Client: The target is a DUF2513 domain-containing protein from Pseudomonadota: MDVIREIVLAVSVASEPVSSVDGISEEDFASHAQLLEEAGLIGAAILPPGKRIATDATIFRLTWAGHEFADSVRDPKVWAKTKQAAAVGGGFTIDLLKDLAKGLIKKQVEDLTGVKL

The starting minibinder, 94 residues long, is: SSLSRREREDLKEYIESYMTYIRDEVPDDDDDDEKLVREFKSFFVKIFRRLPGAIDEDFKERYVRALRNGNAKTIRELKEEVLDELEELLRELD

This is the structural model for those sequences.
Amino acid sequence: MDVIREIVLAVSVASEPVSSVDGISEEDFASHAQLLEEAGLIGAAILPPGKRIATDATIFRLTWAGHEFADSVRDPKVWAKTKQAAAVGGGFTIDLLKDLAKGLIKKQVEDLTGVKL
Amino acid sequence: SSLSRREREDLKEYIESYMTYIRDEVPDDDDDDEKLVREFKSFFVKIFRRLPGAIDEDFKERYVRALRNGNAKTIRELKEEVLDELEELLRELD
């Protein structure tokens, strides 16, 4: 799952489309970009399109939700807890990770401010 | 020697997605033409390895020509030329 975080953070700071990330294979980059696009976190061109296994990708940007996810998981402590919570659930999806990371940030704010939401 | 019909359709959709990005998200008034030329070259390399040989040579010549004086052109002019060449490539993939 660290591949997901690395891609999203790389895109979050990129000034031009991202086609690769150092340390991530082309195959892993393409397949994870496909998952991120399906979850609505990025805008990208995916080859082949649809539900087939992606072999290539170019990521143009994060969506609004993608920026929220990047901001949440940028904190390594939030990311570690997000992965731990997902492991208890018995599976990993991008939607689950997104929801867990958002929930953990909300809890941090509640703990710091004393305001329940 | 050639791509299947499905492979051609997939590649067309991939190129079309990139053309939409160029039209909608690359500003006409961006000052960094060297970065843009590098980006267009990077995309060219990416699709080049997937093109059939005959299309490959024609497209390569036209695309390189469009970029040859990229730094001497406005960003809008560069975008228009690249889009024109990608539209022709789409037609050749039909």

Where do they meet?

Consultant: Every structure and binding effect here is computed, not measured. The binder's first two helices lie against target strands carrying A45, I46, L47, D56, T58, F60 and R61. Around these sit the target's loop residues P17, P48, P49 and R52, and its helical E26.

Client: Does the mutant E25D/R49A cost us any binding?

Consultant: Yes, binding is predicted to fall. In the template, our best design so far, E25 on helix 1 forms a salt bridge with target R61, and R49 on helix 2 bridges to target E26 and D56. Aspartate has less reach and alanine has no charge. Either could matter, but the mutant has no reliable pose to inspect.

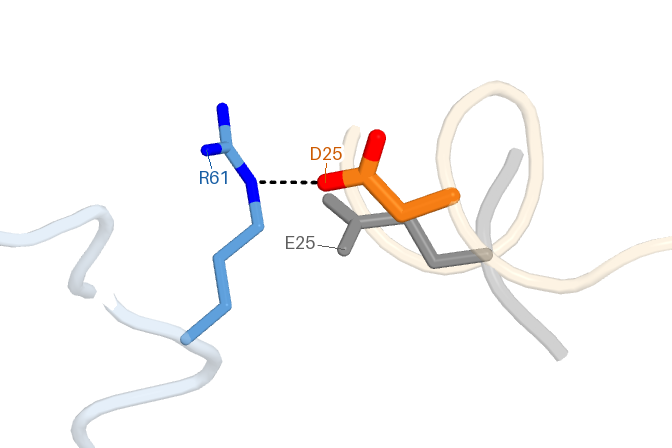
E25D near target R61, with the old side chain gray, the new one orange and target residues blue. Each close-up shows one of several predicted models, with close polar atoms joined by dashes; the text goes by what most predictions agree on, which may be fewer bonds.

Client: Does L11Q/E13K improve affinity?

Consultant: No, predicted affinity drops, and the placement becomes uncertain. On helix 1, L11 grazes target L47 and E13 rests against target P49. Making the first polar or reversing the second's charge may be responsible.

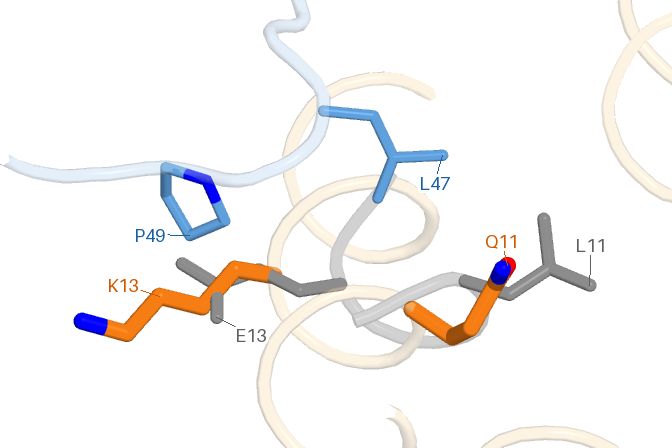
L11Q and E13K with target L47 and P49.

Client: What is your estimate for R50F?

Consultant: It weakens binding, by this estimate. R50, on helix 2, lies against target L47 and D56 and forms a salt bridge with the latter. Phenylalanine offers that carboxylate no polar partner, which may be why no convincing pose emerges.

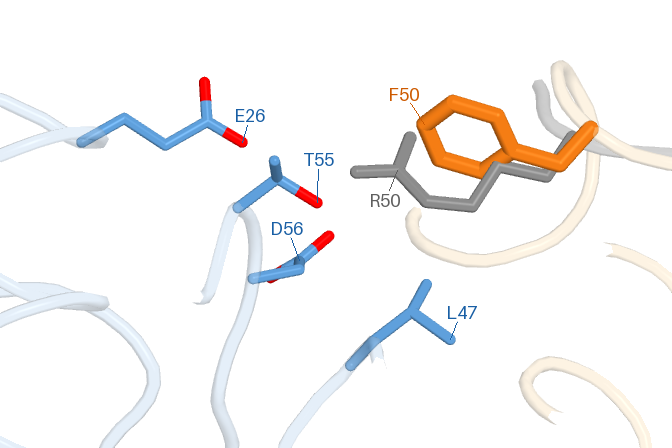
R50F laid onto the template's pose, with target E26, L47, T55 and D56.

Client: Is there a cost to L11F/R50Q?

Consultant: Yes, modelled binding declines, without a dependable pose. Glutamine can hydrogen-bond but gives up the salt bridge to target D56, while phenylalanine adds bulk near target L47. Their effects can't be separated.

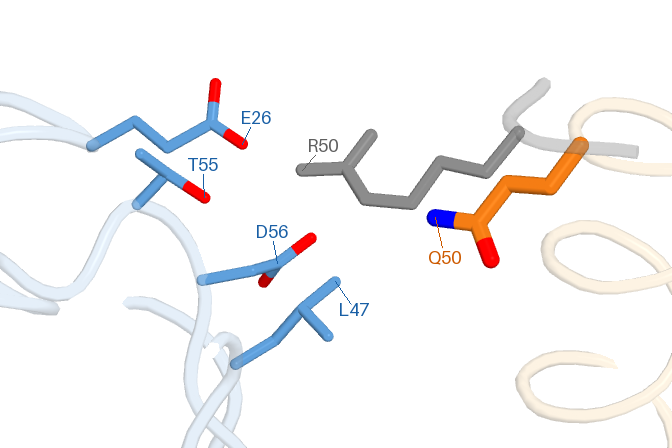
R50Q laid onto the template's pose, with target E26, L47, T55 and D56.

Client: Does Y14F raise affinity?

Consultant: No, predicted affinity is about steady, so the template stays. On helix 1, both rings cover target A45, I46 and L47. Tyrosine's hydrogen bond to target T58 goes, suggesting that its hydroxyl contributes little.

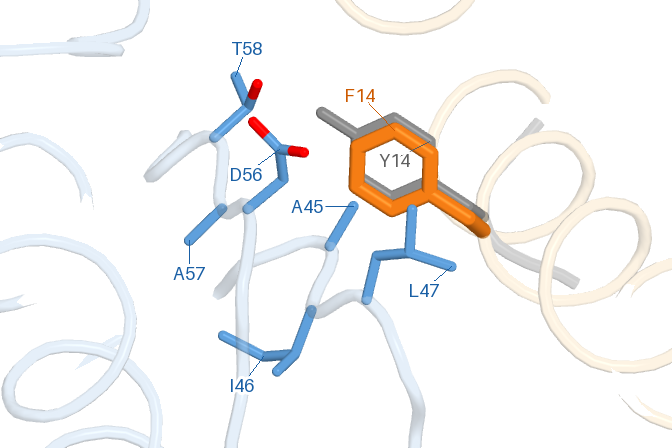
Y14F beside target A45 to L47 and D56 to T58.

Client: Would S17A/L36Q strengthen, weaken or preserve binding?

Consultant: Strengthen it, by this estimate, and it becomes the template. On helix 1, alanine sits against target A45 as serine did, and may suit that nonpolar spot and the helix better. Position 36, on helix 2, has no lasting target contact before or after. The pose shifts: binder L11, Y18 and F43 gain packing on target L47, T58 and P17 respectively, while binder K35 and E39 lose their contacts and K46 its salt bridge to target D56. Neither swap can take sole credit.

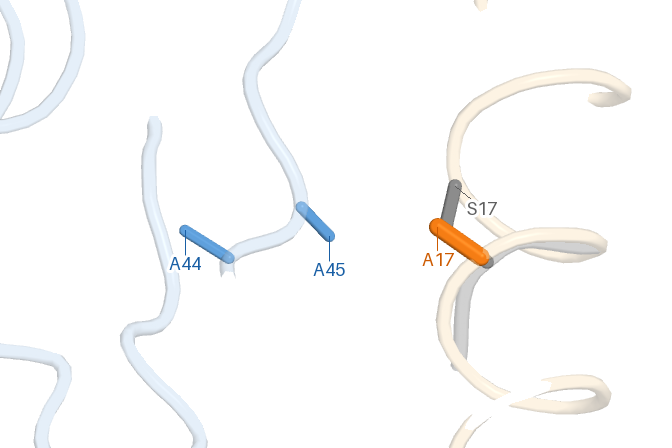
S17A beside target A44 and A45.

Client: Do we lose anything with Y14H/Y21I?

Consultant: Yes, a great deal of predicted binding, and any clear pose. Binder Y14 covers target A45 to L47, and Y21, further along helix 1, lies on target P17 and F60. A smaller, more polar ring and a branched aliphatic chain probably cover these surfaces poorly.

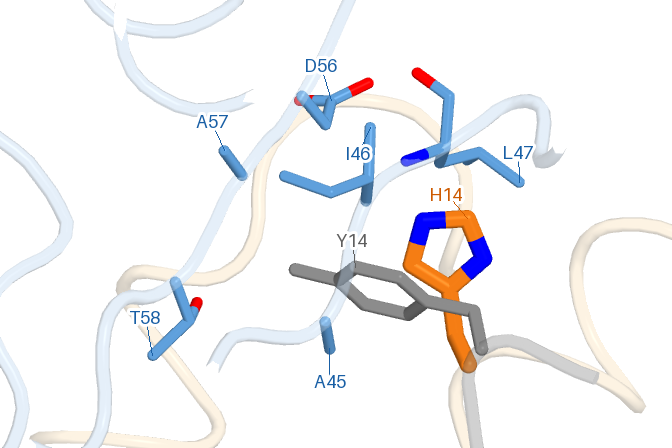
Y14H laid onto the template's pose, with target A45 to L47 and D56 to T58.

Client: Is affinity higher with Y14K/A17L/R50Y?

Consultant: No, computed affinity drops sharply, with no trustworthy placement. Lysine replaces the ring on the nonpolar strand, and leucine may crowd target A45 where alanine fits. R50 only brushes target E16 and S19 in this template, so tyrosine's part is unclear.

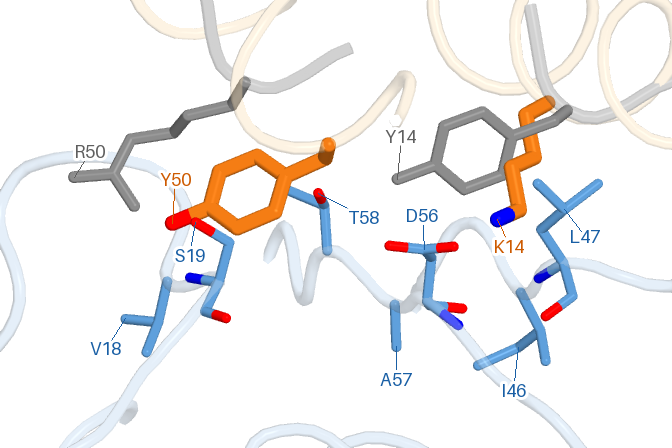
Y14K and R50Y laid onto the template's pose, with target V18, S19, I46, L47 and D56 to T58.

Client: How do you rate Y14Q/E25R/F43Y?

Consultant: Binding is expected to be much weaker, and the pose is unresolved. Glutamine removes the ring at 14, arginine puts a like charge where E25 pairs with target R61, and tyrosine adds a hydroxyl where F43, on helix 2, meets target E16 and P17. Any of these could contribute.

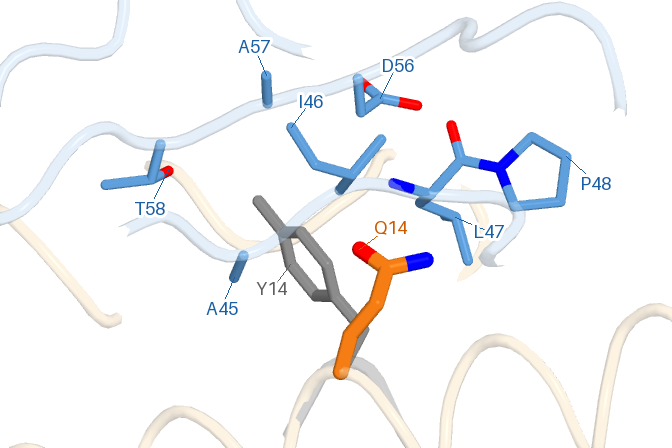
Y14Q laid onto the template's pose, with target A45 to P48 and D56 to T58.

Client: Does R6Y/E13L/E25V carry a penalty?

Consultant: Yes, a large predicted one, and the binder finds no firm position. Binder R6 touches target R52 despite their like charges, and E13 touches target P49. Tyrosine would remove that repulsion, but valine cannot keep E25's salt bridge to target R61. Every mutant changing E25 fares worse, though none changes it alone.

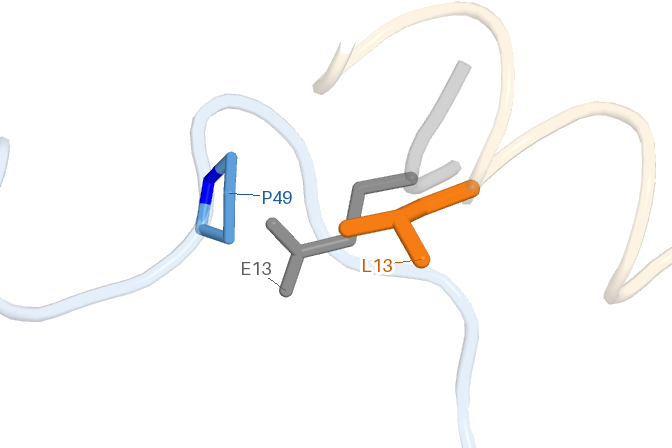
E13L beside target P49.

Client: Does Y14F/K35G/E39A improve affinity?

Consultant: Yes, predicted affinity improves, making this the template. F14 keeps the packing on target A45 to L47, without the bond to T58. On helix 2, K35 and E39 have no stable contacts, whereas A39 settles against target E16 and P17, and G35 skims E16. As the pose shifts, binder R38 takes over from K46 in pairing with target E16, and binder D32 hydrogen-bonds to target S15. Y14F alone is neutral in the starting design, so I suspect the smaller side chains, perhaps by making room for this loop.

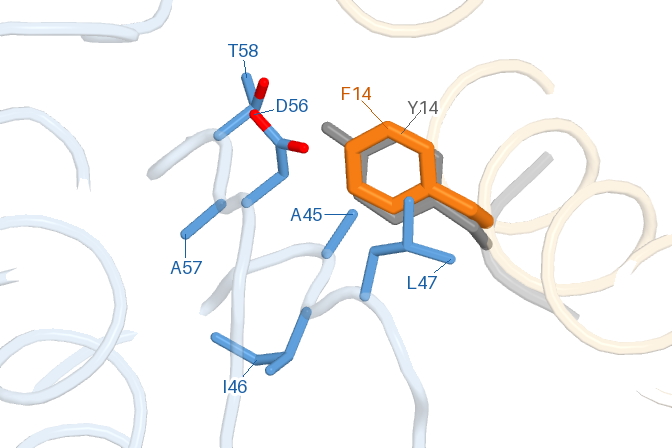
Y14F with target A45 to L47 and D56 to T58.

Client: What do you expect from R50H?

Consultant: Stronger binding, by this estimate, so it is carried forward. Here arginine touches target L47, hydrogen-bonds to T55 and forms a salt bridge with D56. Histidine lies against both L47 and D56 and hydrogen-bonds to D56. Binder F14 also reaches target D56, and Y18 gains packing on target A45 and a hydrogen bond to T58, though a few contacts elsewhere lapse. A compact, polar ring may let the helices seat better.

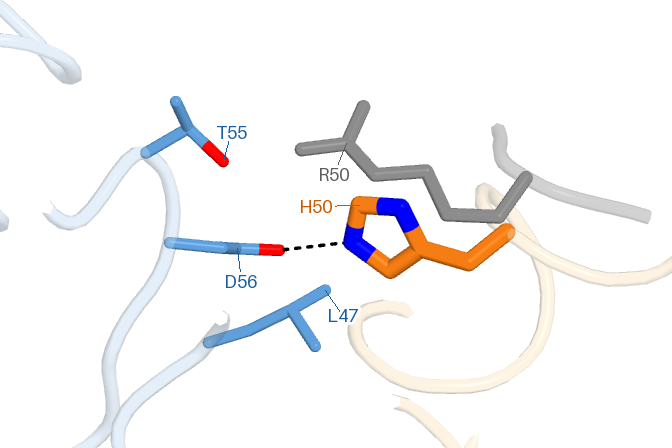
R50H with target L47, T55 and D56.

Client: Does I22L/G70R cost us binding?

Consultant: Yes, predicted binding falls. Neither position, on helices 1 and 3, keeps contact with the target before or after. Yet F14 leaves target D56, and Y18 loses its contact with target A45 and its bond to T58, so the effect seems indirect.

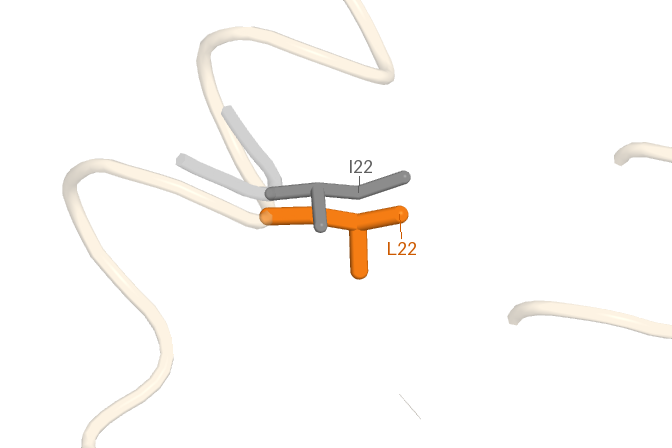
I22L, with no target residue close enough to draw.

Client: Does D29V/D56A, both on the binder, help affinity?

Consultant: No, modelled affinity drops steeply. These positions, in a loop and helix 3, make no regular target contact in either form. Binder F14 loses target D56, and K46 loses a hydrogen bond to target A57's backbone, but the contacts don't explain so large a fall.

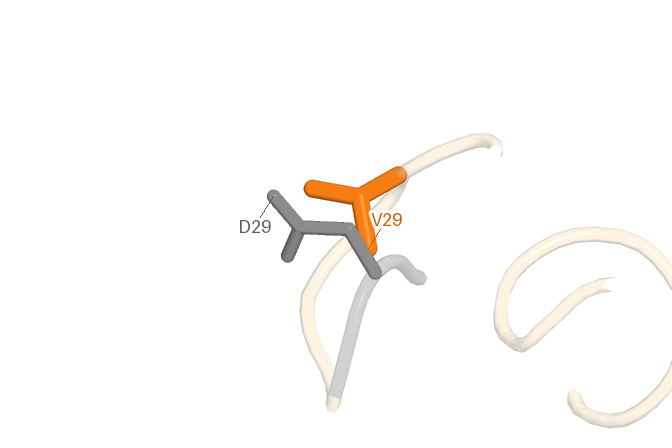
D29V, with no target residue close enough to draw.

Client: And your estimate for D29V/H50R/A66E?

Consultant: It is predicted to weaken binding greatly. Histidine's hold on target L47 and D56 gives way to arginine touching target S19 and hydrogen-bonding to S20. Binder R38 also loses its bridge to target E16. Positions 29 and 66 stay off the interface, but may share the blame.

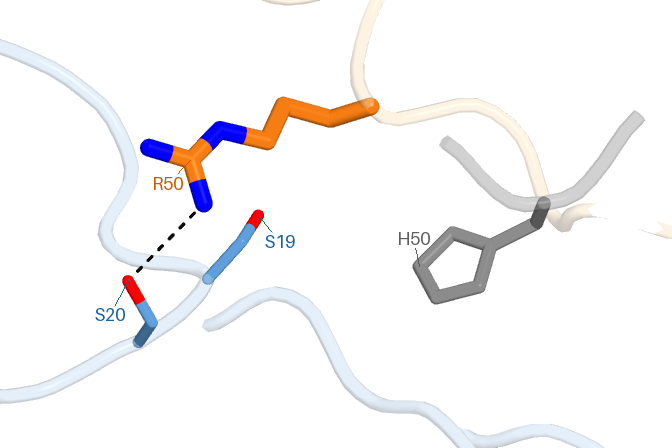
H50R with target S19 and S20, the old binder laid onto the new pose.

Client: Is anything lost with K12R/H50R?

Consultant: Yes, much of the computed binding. Position 12, on helix 1, has no steady target contact either way. R50 regains its bond to target T55 and salt bridge to D56, but F14 and Y18 lose what they gain with histidine. That points to position 50, although K12R may contribute.

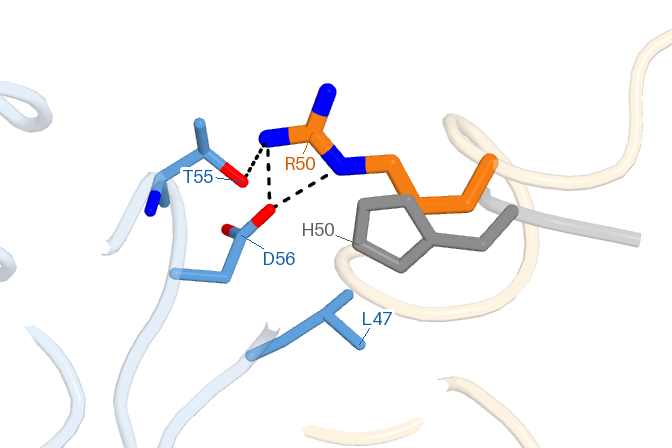
H50R with target L47, T55 and D56.

Client: Which design comes out best?

Consultant: The template carrying Y14F/S17A/K35G/L36Q/E39A/R50H. It is predicted to bind far better than the start, with a confidently modelled interface: SSLSRREREDLKEFIEAYMTYIRDEVPDDDDDDEGQVRAFKSFFVKIFRHLPGAIDEDFKERYVRALRNGNAKTIRELKEEVLDELEELLRELD

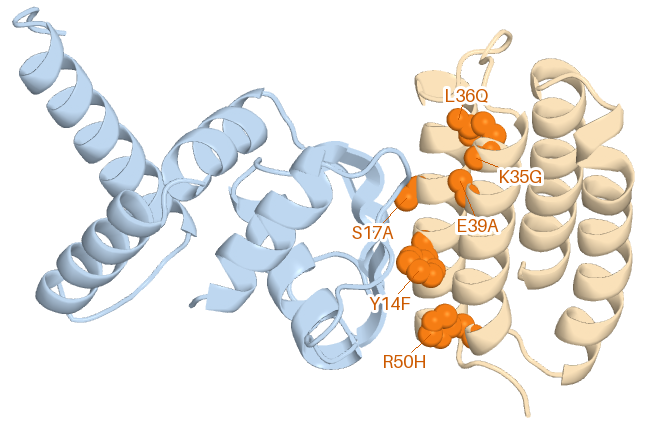
The final complex, target pale blue and binder pale orange, with side chains that differ from the start as orange spheres.

Client: So what does this target want from a binder?

Consultant: The predictions favor an aromatic core: phenylalanine or tyrosine at 14 over target A45 to L47, with Y18, Y21 and F43 covering target T58, F60 and P17 between them. They favor small residues at 17 and 39, against target A45 and P17, and histidine at 50, against target L47 and D56.

Around that core, the best model pairs binder D10 with target R52, E25 with R61, R38 with E16, K46 with D56, and R49 with E26 and D56.

The predictions argue against phenylalanine at 50 or restoring arginine there. On the evidence of combined swaps only, they also discourage polar replacements at 14, bulk at 17 and changes to E25. Even swaps away from the interface, including those that remove binder D29, can cost predicted binding.